User: The target is a LuxR family transcriptional regulator from Truepera, possibly just one domain of it.

Target: MHVWVFSDVRLLQRGLIELVTHLGFTAHAIHTPEVEVALWHLKRTAPPFPPPPPLPTLALFSGTEDDVIRLLQRGYRGYLSPQDDDAQLFKALQALRRGEIWASRELLTRTIGSLSTPQLTEREREVLGLLAQGLSNRAIGERLGISERTVKTHVANLFDKFGVRTRLELAAQVQP

Starting nanobody, numbered sequentially: EVQLVESGGGLVQAGGSLRLSCVASGIDISDNLMAWYRQPPGNERDWVATINPSYIQYADSVKGRFTVSRDNAKNTLYLQMNSLEPEDTATYYCWDSYDDIWGQGTLVTVSS

Modelled complex:
């Protein structure tokens, strides 16, 4: 397996390359056409995180469970703590090569739950907020300075995005 | 002291071009993973582009219009922005992953 190993911490970069080589993989310090997975050490401990490269990427960093969730949402396919051992690193890299995600089941469930919220346009968000207050489509249109027909279009898009069939179900989506 | 200083922002008409600069001092950025981010008015900071010595990646919204580059002799990161649209209006920040530092930002305003 060809692994792209990246860290901005120079001594850690060299140490990770040596460790990956010791595990029996071919470590690359730079992105090459042969690389199949990436191991990226992230010194950054807070969002916004950069997206991973367009290959399965294992994030190595010390952070909170919420930070791990945000990394997984950003498209990283796995997480390791610096406290994990080399057997865990070996298994994680193999799992990523197979197209699997390396994270605890609990973190995956929380990550998927966080992604269930549809991406809304600014106008859709405004319509949803007023709809949740109980305003009719006409009243929403008057408040936002748009036609009732335009409001109906936004409401239809919201139904599709949330996968619901009733106004009451849609309104429940904005409840804490 | 370690600093990133962005410049080159300003007012430009739609379809125009700007070149942003991010000058680093107190740190050598030559082999670092660097990124450009932007924060549209009233919105969260969005990723624009990432560069390291072997890899460049762009957000879909800017791909083909923006080009990131690095001049190691000047310790400077660039963002060439072409075919600017009103939606590109934002404060643009450079970020260095090595020290996890941000510049102060430079405002780009694209008018119709």

All structures and binding outcomes here are computed predictions, not laboratory measurements.

The binder's S54, in CDR2, rests against target I30 and H31 and hydrogen-bonds to the H31 backbone. Does S54->W push predicted affinity up or down?

Advisor: Down, sharply. The candidate has no reliable pose. Tryptophan is probably too bulky for a spot so close to the target's loop.

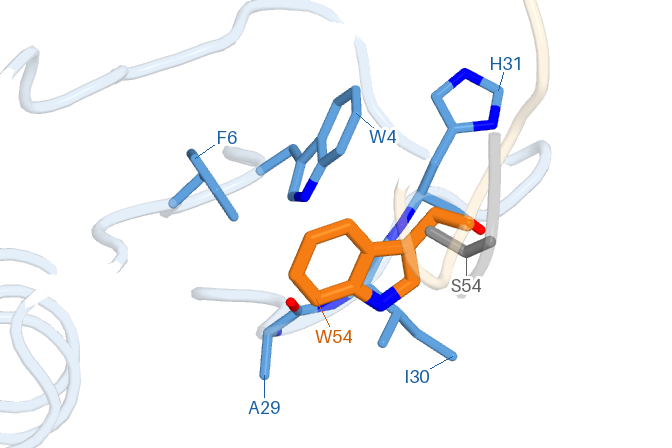
S54->W overlaid on the earlier pose near target F6, I30 and H31, with the old side chain gray, the new one orange and target residues blue. Each close-up shows one of several predicted models, with close polar atoms joined by dashes; the text follows the consensus of the predictions, so the two can differ.

User: The binder's L33, in CDR1, sits against target F6 and W40. Is L33->I tolerated without loss of predicted affinity?

Advisor: No, much is lost, and the complex becomes uncertain. Isoleucine is just as hydrophobic but branches nearer the backbone, so shape seems to matter against these rings.

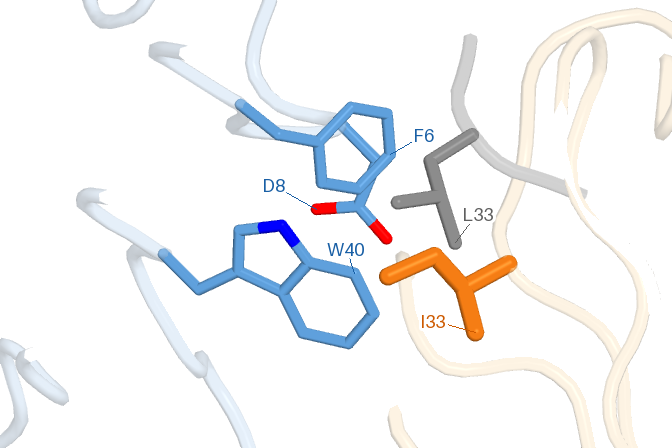
L33->I with target F6, D8 and W40.

User: In CDR3, Y98 lies against target D8, and its backbone hydrogen-bonds to D8 and K43. Is predicted binding impaired by Y98->D?

Advisor: Yes, impaired. No convincing pose emerges, perhaps because the new carboxylate repels the target's D8.

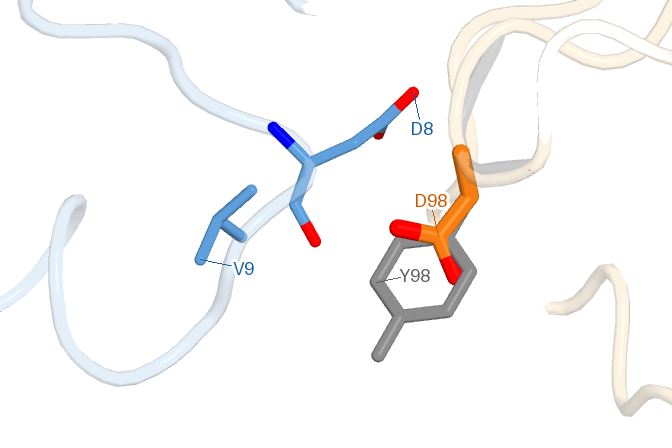
Y98->D overlaid on the earlier pose beside target D8 and V9.

User: Judge L33->K, again at the leucine touching target F6 and W40: does predicted binding drop?

Advisor: Yes, steeply, with no dependable placement on the target. Burying a charge against two aromatic rings is likely costly.

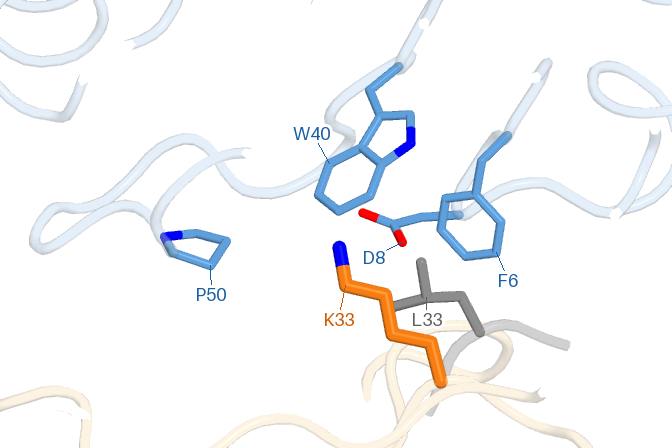
L33->K with target F6, D8, W40 and P50.

User: The binder's W95, in CDR3, leans on target R44 and P50. Which way does W95->E move predicted binding?

Advisor: Downward, by a lot, leaving the pose in doubt. Glutamate could in principle pair with arginine, but it probably cannot replace the broad ring that covers both target residues.

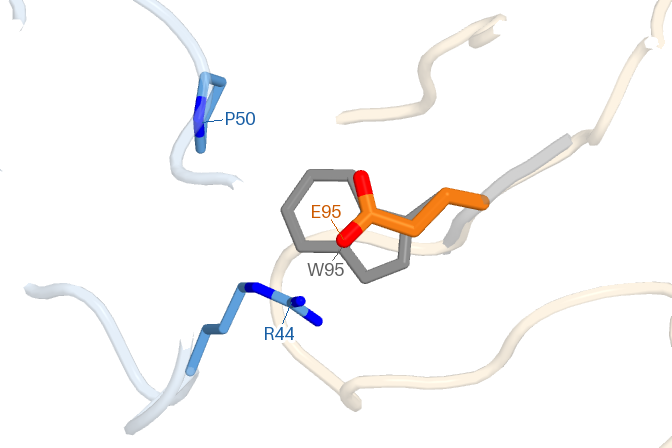
W95->E overlaid on the earlier pose near target R44 and P50.

User: The binder's P53, in CDR2, has no stable contact with the target. Does P53->D raise or lower predicted affinity?

Advisor: It raises it, making this the running best. D53 only grazes target I30, but other contacts rearrange. Binder N32 now hydrogen-bonds to target R10, N52 meets F6, and Y98 meets R10. Meanwhile, binder S54 loses its hold on I30 and H31, and S97 its bond to D8. Removing proline may let the loop settle differently.

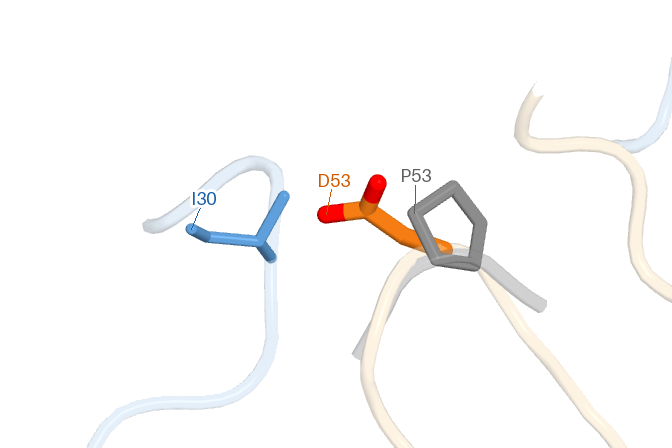
P53->D near target I30.

User: Binder Y98 now touches target F6, D8 and R10, with a backbone hydrogen bond to K43. Does predicted affinity survive Y98->K?

Advisor: Yes, essentially unchanged, so the running best stays. K98 touches target D8 and bonds through its backbone to D8 and K43, but sits near the like-charged R10. Binder S97 regains its bond to D8 while N32 loses its bond to R10. These changes may roughly cancel.

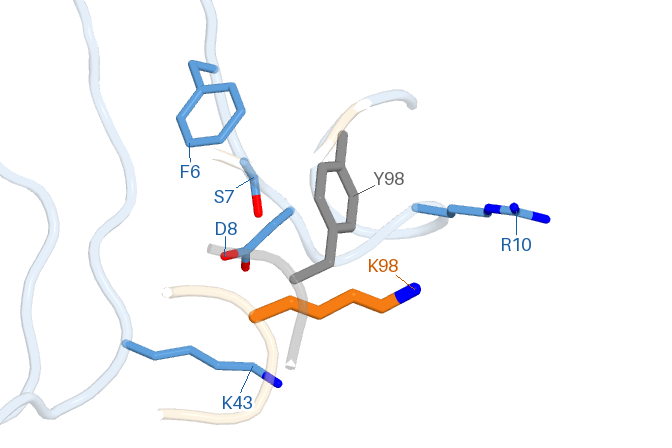
Y98->K with target F6, D8, R10 and K43.

User: Does Y98->Q, replacing that same ring beside target F6, D8 and R10, impair predicted binding?

Advisor: No, it's preserved, though tyrosine stays in the running best. Q98 keeps the D8 contact and the backbone bond to K43, while binder W47 loses touch with target P50. The ring appears dispensable.

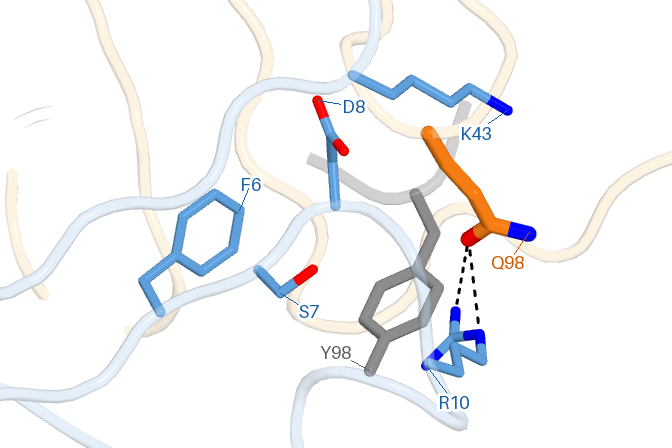
Y98->Q with target F6, D8, R10 and K43.

User: The binder's N52, in CDR2, rests on target F6. Does predicted binding fall with N52->D?

Advisor: Yes, a long way, and no trustworthy pose remains. The shape hardly changes, which points to the cost of a charge against an aromatic surface.

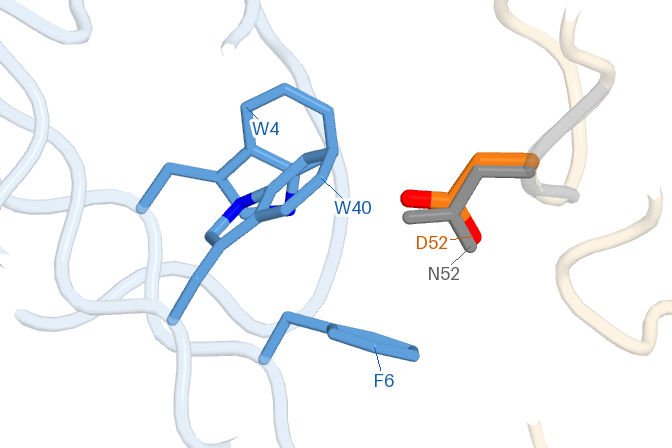
N52->D overlaid on the earlier pose near target W4, F6 and W40.

User: Y98->S puts a small side chain where the binder's tyrosine touches target F6, D8 and R10. In which direction does predicted binding go?

Advisor: There is no real change, and the mutation is not kept. S98 touches only target D8, and binder N32 loses its bond to R10. Side-chain size seems to matter little here.

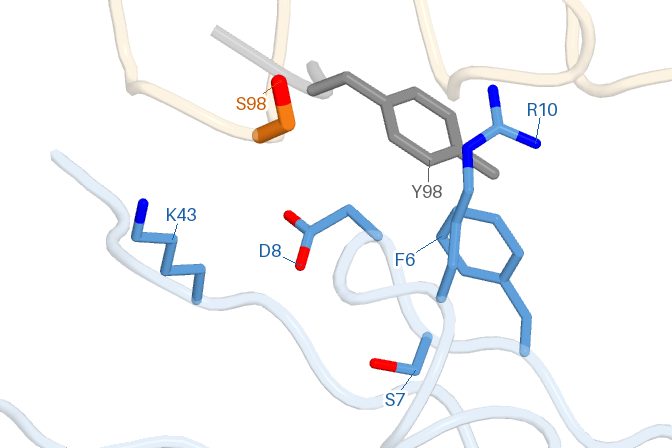
Y98->S with target F6, D8, R10 and K43.

User: The binder's I56, in CDR2, makes no lasting target contact. Does I56->T send predicted affinity up or down?

Advisor: Up, and it joins P53->D in the running best. T56 makes no lasting contact either. Binder Y98 gains a hydrogen bond to the backbone of target S7, but the contacts don't explain how the mutation helps.

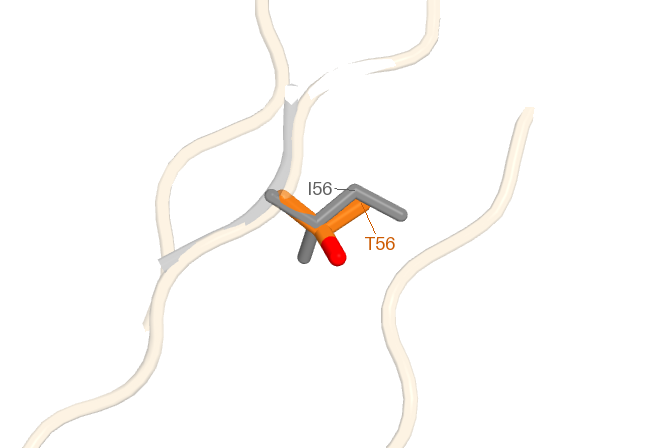
I56->T, with the old binder overlaid on the new pose and no target residue close enough to draw.

User: Binder N52 now lies against both W4 and F6 of the target. Is N52->D tolerated here without a predicted loss?

Advisor: No, the loss is again large and the pose unreliable. This aromatic patch apparently disfavors a carboxylate in both backgrounds.

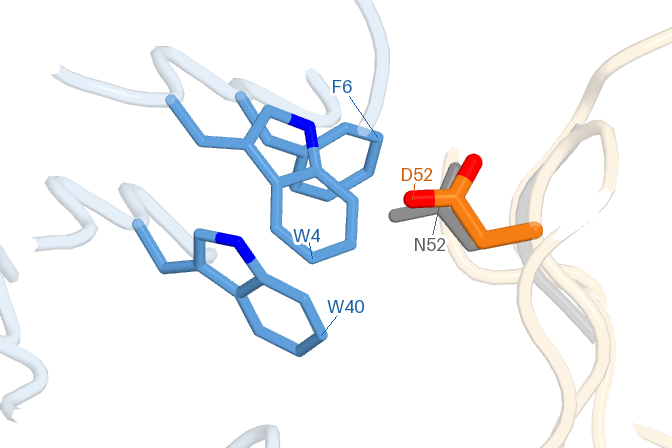
N52->D overlaid on the earlier pose beside target W4, F6 and W40.

User: Binder D28, in CDR1, brushes target R10, and Q57, in CDR2, hydrogen-bonds to the backbone of target P52. Do D28->W and Q57->I together impair predicted binding?

Advisor: Yes, they do, and neither is kept. W28 still only brushes R10, while I57 trades the hydrogen bond for contact with target P53. Losing that bond may hurt, but the two effects cannot be separated.

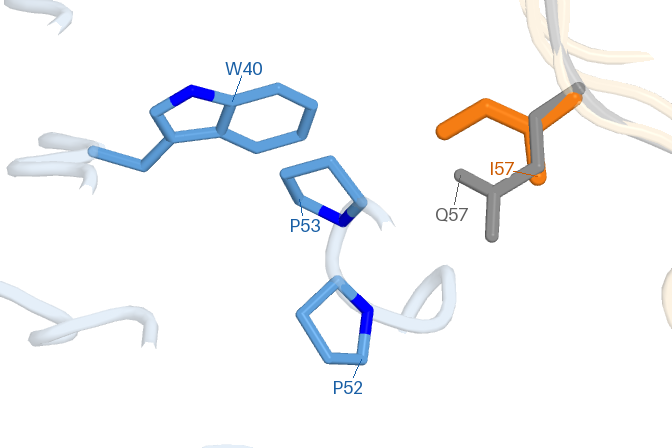
Q57->I near target W40, P52 and P53, with the old binder overlaid on the new pose.

User: Binder N52 touches target W4 and F6, and S97 lightly contacts F6, D8 and K43. Does predicted binding drop with N52->I plus S97->I?

Advisor: Yes, heavily, and the candidate finds no credible pose. Isoleucine's branching might fit poorly at 52, or its bulk might crowd the polar neighbors of 97. Either could be responsible.

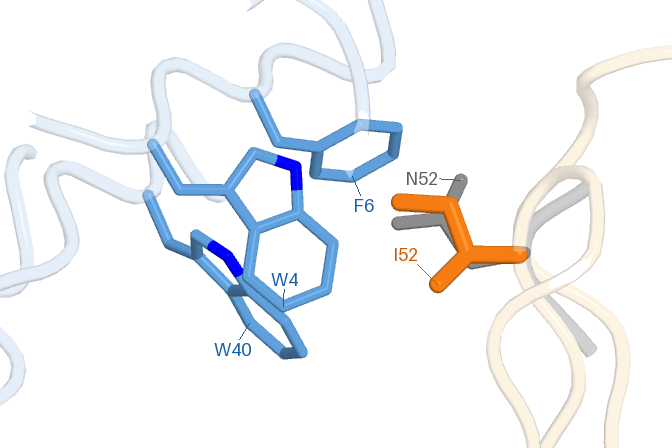
N52->I with target W4, F6 and W40.

User: For N52->L alone, at that same contact with target W4 and F6, which way does predicted binding move?

Advisor: Upward, and the mutation enters the running best. L52 rests on the same two rings, which likely suit its nonpolar side chain better than an amide or a carboxylate.

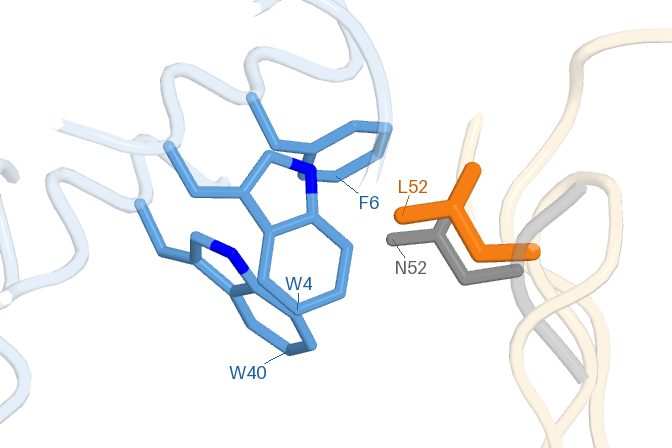
N52->L with target W4, F6 and W40.

User: Binder Y98 now touches target D8 and R10, hydrogen-bonds to R10, and bonds through its backbone to K43. D99 just reaches K43. Do Y98->K and D99->Y together push predicted affinity up or down?

Advisor: Up, so both are carried forward. K98 keeps the backbone bond to K43 despite sitting near the positive R10, and Y99 has no steady contact. The pose shifts, with binder W95 gaining contact with target R44 and S97 bonding to D8, which may explain the gain. Y98->K alone was neutral in an earlier background, but D99->Y has no separate test, so the credit belongs to the pair.

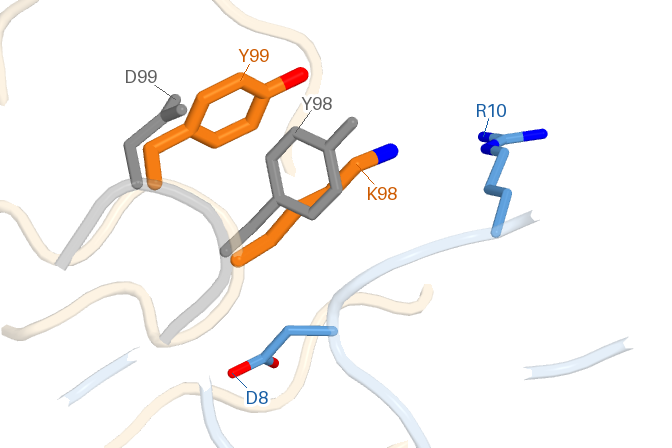
Y98->K and D99->Y near target D8 and R10, with the old binder overlaid on the new pose.

User: The binder's Y55, in CDR2, nestles among target W4, H31, P53 and P54. Is Y55->P tolerated without loss of predicted affinity?

Advisor: No, it falls greatly, and the pose is no longer dependable. Proline removes a large ring and constrains the backbone, and both probably harm the fit.

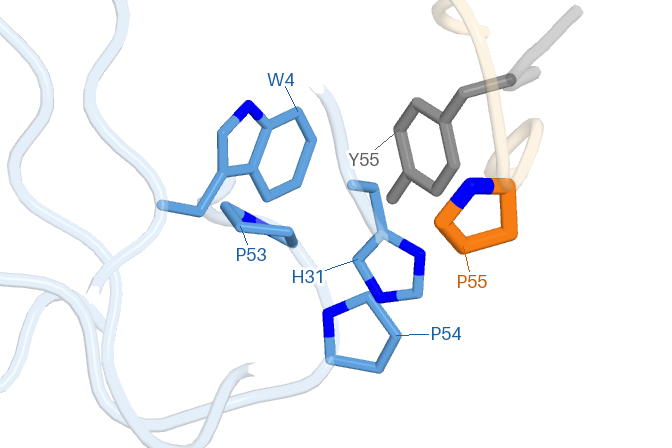
Y55->P with target W4, H31, P53 and P54.

User: Which design is best overall, and what does this target want from a binder?

Advisor: The best carries N52->L, P53->D, I56->T, Y98->K and D99->Y. It has a confidently modelled interface and is predicted to bind far better than the start.

Final design: EVQLVESGGGLVQAGGSLRLSCVASGIDISDNLMAWYRQPPGNERDWVATILDSYTQYADSVKGRFTVSRDNAKNTLYLQMNSLEPEDTATYYCWDSKYDIWGQGTLVTVSS

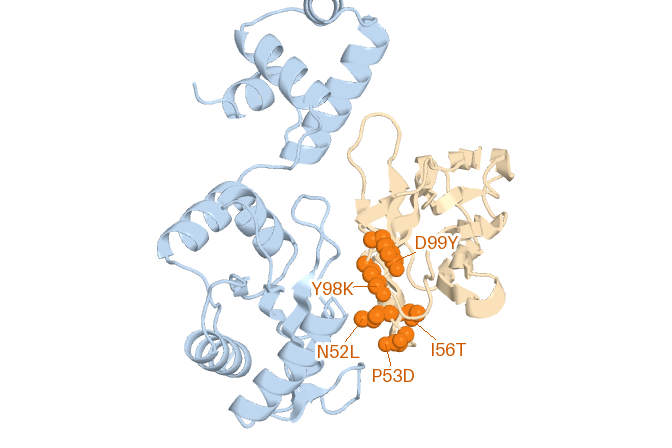
The final complex, with the target pale blue, the binder pale orange and side chains that differ from the start as orange spheres.

The predictions favor well-shaped nonpolar side chains on the target's aromatic W4, F6 and W40: leucine at binder positions 33 and 52, and tyrosine at 55, which also reaches the target's proline-rich loop. Binder W95 covers target R44 and P50. Framework Y37, W47 and W102 lie along the same loop, though no candidate tests them.

Polar contacts complete the modelled interface: binder Q57 with the target's P52 backbone, S97 with D8, the backbone of 98 with K43, and D100 in a salt bridge with R44. Position 98 accepts tyrosine, lysine, glutamine or serine. Aspartate at 53 and threonine at 56 are favored despite little or no direct contact.

The predictions argue against lysine or isoleucine at 33, aspartate at 52 or 98, glutamate at 95, proline at 55 and, at least in the starting design, tryptophan at 54.